User: The target is Gp37 protein from Eubacteriales: MTFNELQKLLMNETKELLKNMTFLDSNGRDTEILGYPQAADFNGLPGQDLLLQGKEVILPYFLVRLDRVEYRKKDADDKNLGSVVLEINICRCQKDGFYLLTAAIERITHRFLTDPFLQSFWCERAINISFPKKVTPSYFTGEIEMFWNMPELESGGIL
The starting design is a 68-residue minibinder: DEWITIRAAEENGLLPTAKQLYDVVQYIYEEDYDAERIFVFLEFDEDGDLIVTISDEDGNILHEETTS
Where does it sit?

Reply: The binder's second strand pairs with target strand residues Ile127 to Phe131. Its first helix and the preceding loop cover a helical surface that includes target Phe98, Thr102 and His110. Structures and mutation effects alike are computed predictions, not measurements.

User: What do Arg37→Lys and Glu43→Met do in the binder's second strand?

Reply: They are predicted to destabilize the complex, so the starting design remains the parent, the best so far. Lys37 keeps arginine's salt bridge to target Glu143 but loses its hydrogen bond to Ser130 and its contact with Phe131 and Pro132. Met43 meets target Ala126 as glutamate does. Position 37 looks the likelier cause, though it isn't isolated.

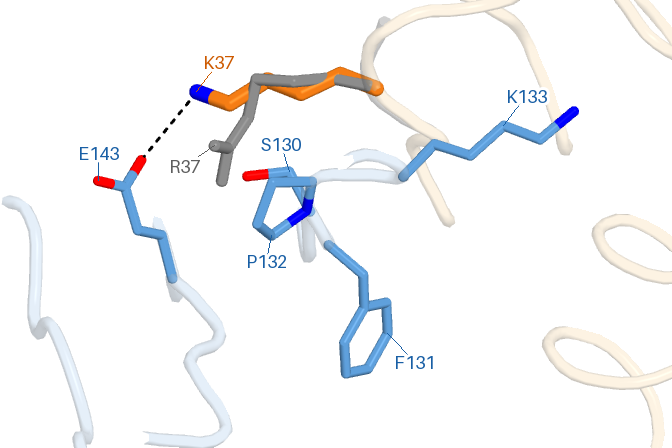
Arg37→Lys near target Ser130 and Glu143, with the old side chain gray, the new one orange and target residues blue. In every panel, a dashed line is a polar contact in that particular model; the description keeps to bonds found in a majority of the models.

User: And Phe41→Ile, on the same strand?

Reply: Predicted stability is about the same, and the parent stays. Phenylalanine spans target Ala126, Ile127 and Asn128, while isoleucine reaches only Asn128, suggesting the ring's extra coverage adds little.

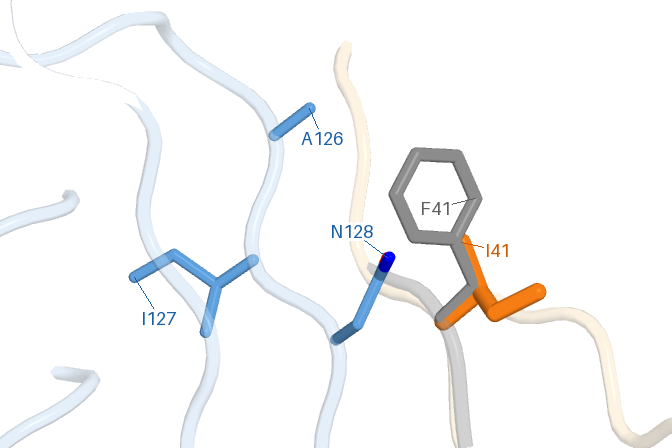
Phe41→Ile beside target Ala126, Ile127 and Asn128.

User: What about Phe44→Tyr, further along?

Reply: No real change is predicted, so it isn't kept. Both rings rest against target Leu113 and Arg125. Tyr44 also shows a backbone hydrogen bond to Arg125, without evident benefit.

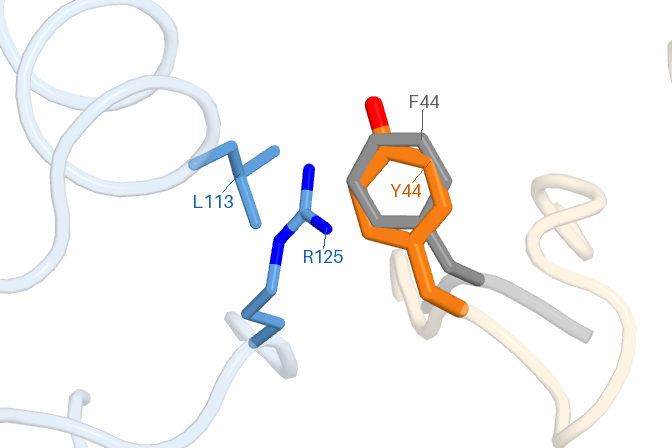
Phe44→Tyr beside target Leu113 and Arg125.

User: How does Tyr33→Pro fare, in the loop after the helix?

Reply: It is predicted to stabilize the complex and joins the parent. Position 33 keeps its backbone hydrogen bond to target Lys133. Binder Tyr29 gains one to the backbone of target Phe131, which binder Arg37 stops touching. Proline may restrict the loop to a favorable shape.

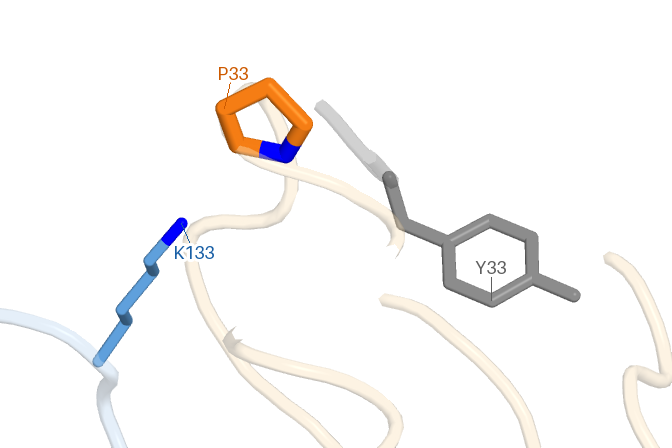
Tyr33→Pro near target Lys133, with the old binder laid onto the new pose.

User: What follows from Ile38→Tyr in the second strand?

Reply: Strong destabilization is predicted, and the mutation is dropped. Isoleucine's backbone pairs with target Phe131, whereas tyrosine leans on Lys133. The binder shifts, bringing its Glu2 and Trp3 to the target while its Glu36 loses Lys133. The bulkier ring may not fit the original pairing.

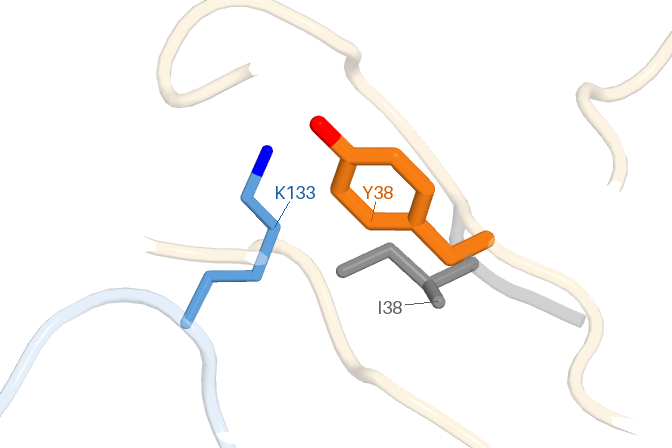
Ile38→Tyr near target Lys133, with the old binder laid onto the new pose.

User: And Tyr29→Glu in the helix, with Phe39→Val in the second strand?

Reply: This round is predicted to destabilize the complex, so neither stays. The parent's Tyr29 lies against target Lys133 and hydrogen-bonds to the Phe131 and Lys133 backbone; glutamate holds no lasting contact. Val39 still meets target Ser130, which points tentatively to the lost tyrosine.

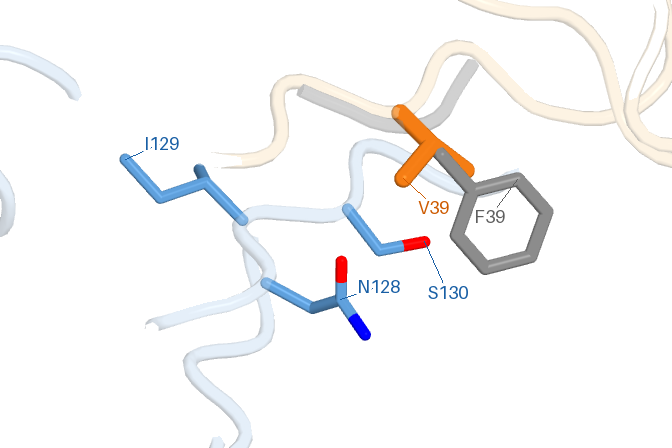
Phe39→Val beside target Asn128, Ile129 and Ser130.

User: What about Tyr22→Val in the helix, with Phe44→Glu?

Reply: The complex is predicted to be about as stable, and the parent stands. Val22 retains tyrosine's contacts with target Phe98, Tyr99 and Thr102. Glu44 lets go of target Leu113 and Arg125, and the binder shifts to engage its Glu2 and Trp3, perhaps offsetting that loss.

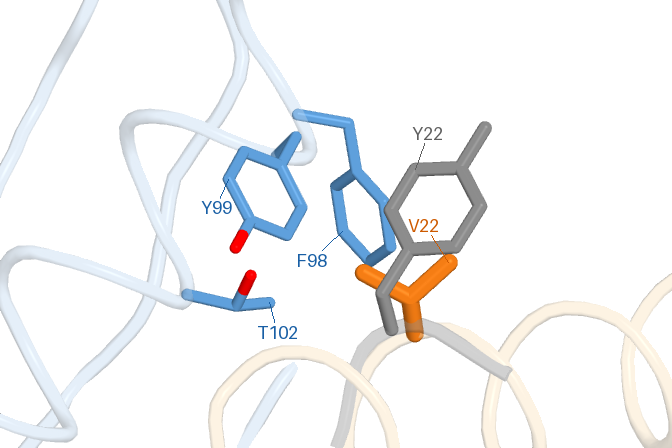
Tyr22→Val beside target Phe98, Tyr99 and Thr102.

User: How about Ala18→Ser and Tyr29→Leu, both in the helix?

Reply: They are predicted to destabilize the complex greatly and are discarded. Ser18 keeps alanine's contacts and adds hydrogen bonds to target Tyr99 and Glu106. Leu29 still touches target Lys133, but its side chain cannot hydrogen-bond. Either that loss or burying serine's hydroxyl could be costly.

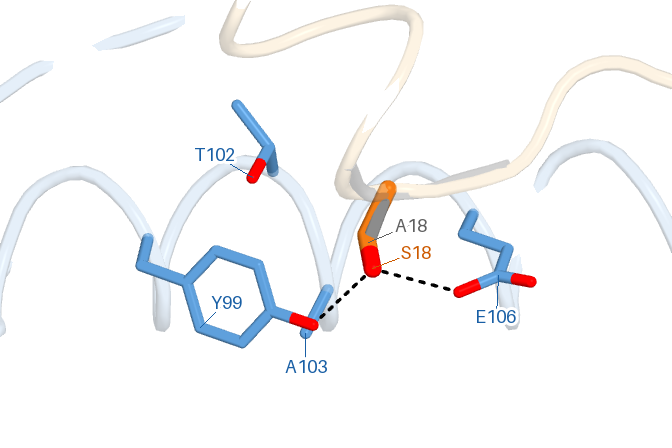
Ala18→Ser among target Tyr99, Thr102, Ala103 and Glu106.

User: And Tyr29→His, with Asp34→Leu in the following loop?

Reply: A large predicted destabilization leaves the parent in place. The shorter histidine loses tyrosine's hydrogen bonds and only grazes target Pro132 and Lys133. Position 34 hardly meets the target either way, so histidine is the likelier cause.

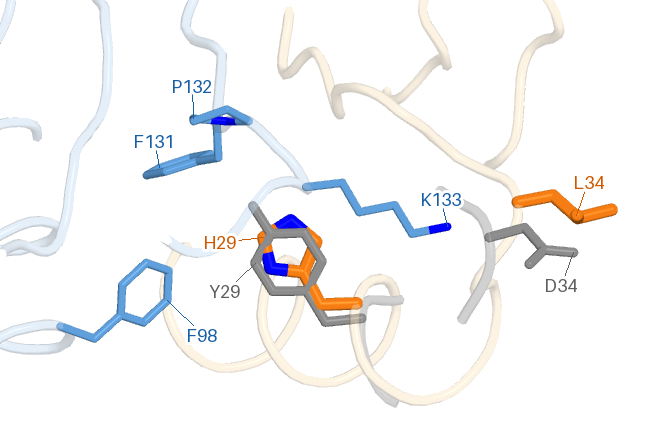
Tyr29→His and Asp34→Leu near target Phe131, Pro132 and Lys133.

User: What does Arg37→Leu do alone?

Reply: It is predicted to destabilize the complex sharply, so arginine stays. Leucine keeps contact with target Pro132 but gives up the Ser130 hydrogen bond and Glu143 salt bridge. This patch appears to prefer a polar partner.

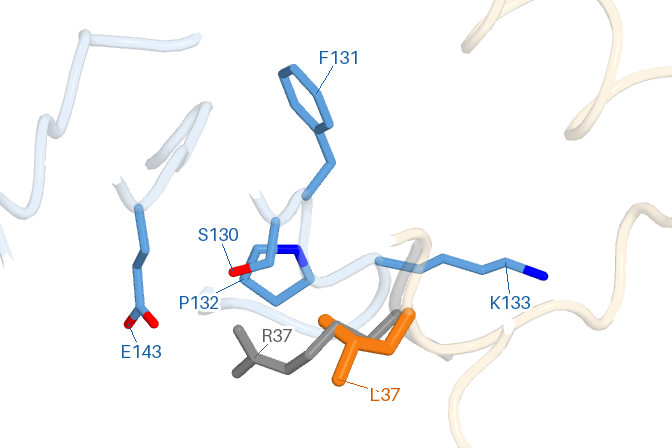
Arg37→Leu near target Ser130, Pro132 and Glu143.

User: What about Leu42→Asp and Phe44→Met in the second strand?

Reply: Severe destabilization is predicted, and neither is kept. Leu42 nestles against target Leu113 and Ile129 and pairs with the Ile127 backbone, while Phe44 meets Leu113 and Arg125. Both replacements disengage as the binder shifts. Since an earlier round tolerates losing Phe44's contacts, the likelier problem is aspartate's charge at a hydrophobic patch.

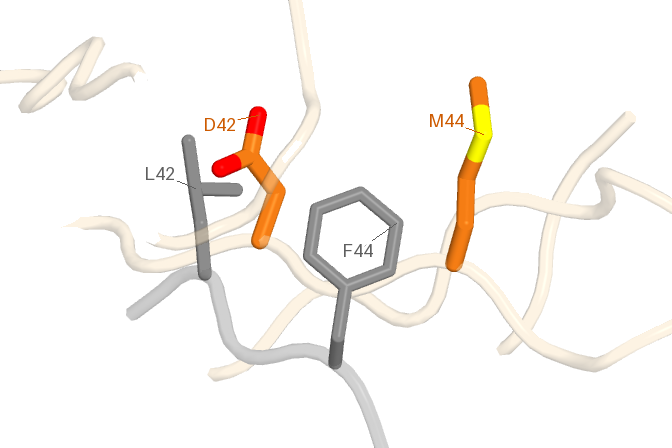
Leu42→Asp and Phe44→Met, with the old binder laid onto the new pose and no target residue close enough to draw.

User: And Ala18→Gly in the helix?

Reply: Predicted stability hardly moves, and alanine stays. Glycine loses the methyl group's packing against target Tyr99, Thr102, Ala103 and Glu106 but keeps the backbone hydrogen bonds to Thr102 and Glu106. Close backbone approach may be what matters here.

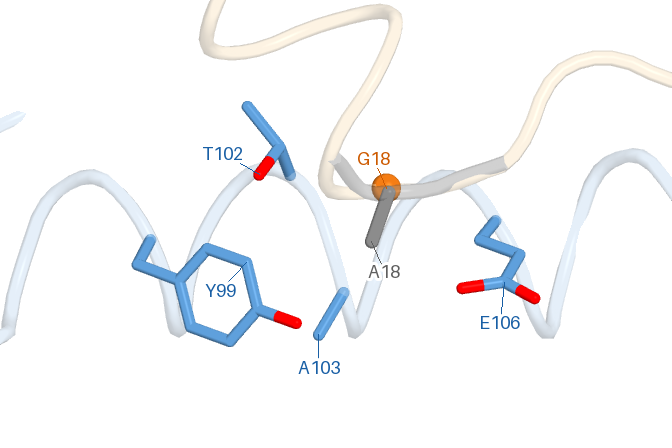
Ala18→Gly among target Tyr99, Thr102, Ala103 and Glu106.

User: How do Tyr29→Phe and Arg37→Asn fare together?

Reply: They are predicted to be roughly neutral and aren't carried forward. Phe29 loses tyrosine's hydrogen bonds and just brushes target Phe131. Asn37 trades arginine's links to target Ser130 and Glu143 for a hydrogen bond to the Phe131 backbone. That may compensate, and it suggests neither the hydroxyl nor the charge is indispensable.

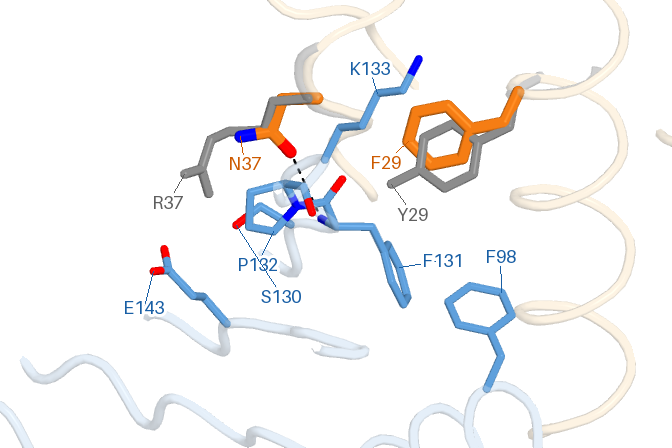
Arg37→Asn and Tyr29→Phe near target Ser130, Phe131 and Glu143.

User: What about Leu15→Ile in the loop before the helix, with Ala18→Leu?

Reply: The pair is predicted to destabilize the complex heavily and is dropped. The parent's Leu15 touches target His110 and Leu113, and its Ala18 sits tight against the target helix. The variant cannot be placed reliably, so crowding by Leu18 is only a guess.

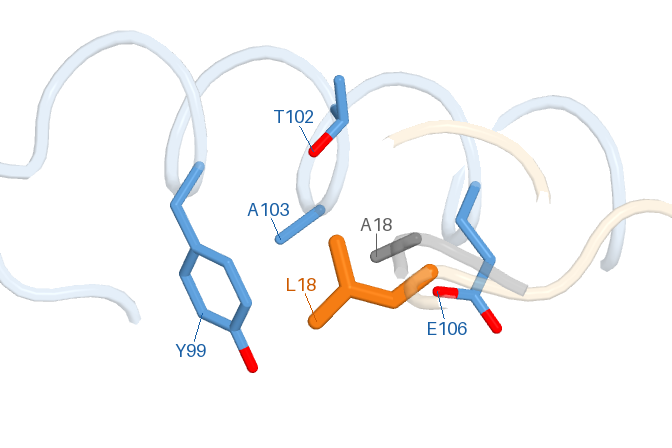
Ala18→Leu with target Tyr99, Thr102, Ala103 and Glu106.

User: And Trp3→Arg in the first strand, with Asp32→Leu in the loop after the helix?

Reply: Together they are predicted to stabilize the complex, making a new parent. Tryptophan has no lasting contact, but Arg3 forms a salt bridge with target Glu143. Leu32's backbone hydrogen-bonds to target Lys133, which aspartate only skims. The binder shifts so that its Glu2 and Ile4 pair with the backbone of target Lys133 and Phe131. Charge pairing may favor this arrangement, though neither mutation is isolated.

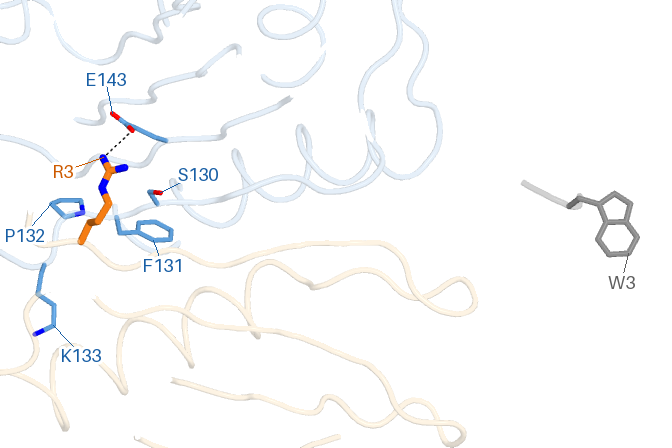
Trp3→Arg near target Ser130 and Glu143, with the old binder laid onto the new pose.

User: What do Ile4→Leu in the first strand and Thr17→Ile before the helix do?

Reply: They are predicted to destabilize the complex greatly, so the parent stays. Ile4 pairs with target Phe131 and touches Lys133, while Thr17 lies at the fringe of target Glu106 and His110. The variant's placement is too uncertain for contacts to explain the result.

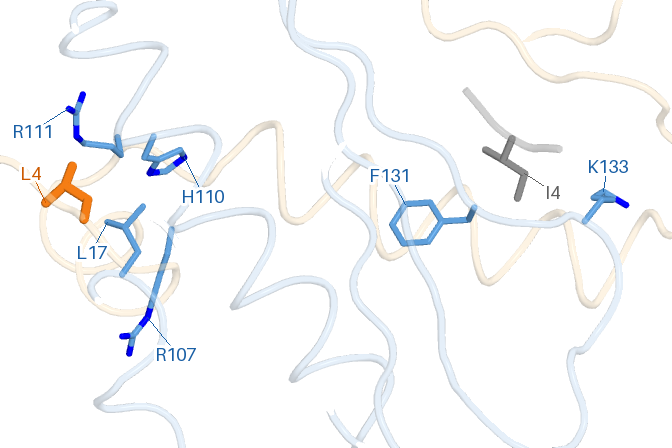
Ile4→Leu, with the variant laid onto the earlier design's pose and target residues including His110, Phe131 and Lys133.

User: Which design is best overall?

Reply: The one carrying Trp3→Arg, Asp32→Leu and Tyr33→Pro: DERITIRAAEENGLLPTAKQLYDVVQYIYEELPDAERIFVFLEFDEDGDLIVTISDEDGNILHEETTS
Its complex is predicted to be far more stable than the starting one, with a confidently modelled interface. The binder's first strand now pairs with the target in place of its second.

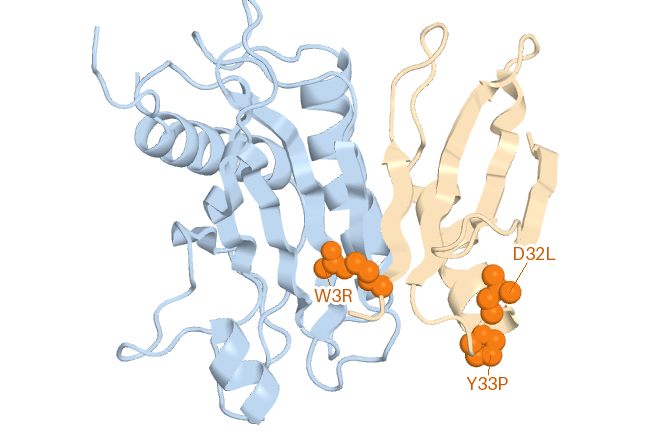
The final complex, with the target pale blue, the binder pale orange and side chains that differ from the start as orange spheres.

User: What does this target want from a binder?

Reply: The predictions favor a strand pairing with the backbone of target Lys133, Phe131, Ile129 and Ile127, supplied here by binder Glu2, Ile4, Ile6 and Ala8, with Arg3 meeting target Glu143. Binder Leu15, Leu21, Tyr22 and Val25 provide largely hydrophobic cover for target Leu113, Ile129, Phe98 and Phe131.

They also favor alanine or glycine at binder position 18, tyrosine at 29 reaching the target backbone, and proline at 33, in a loop whose backbone holds target Lys133.

Where the second strand does the pairing, they disfavor leucine at 37 and tyrosine at 38. Paired mutations warn, less certainly, against aspartate at 42, serine or leucine at 18, and glutamate, leucine or histidine at 29. Even swapping leucine and isoleucine at 4 or 15 cannot be assumed harmless.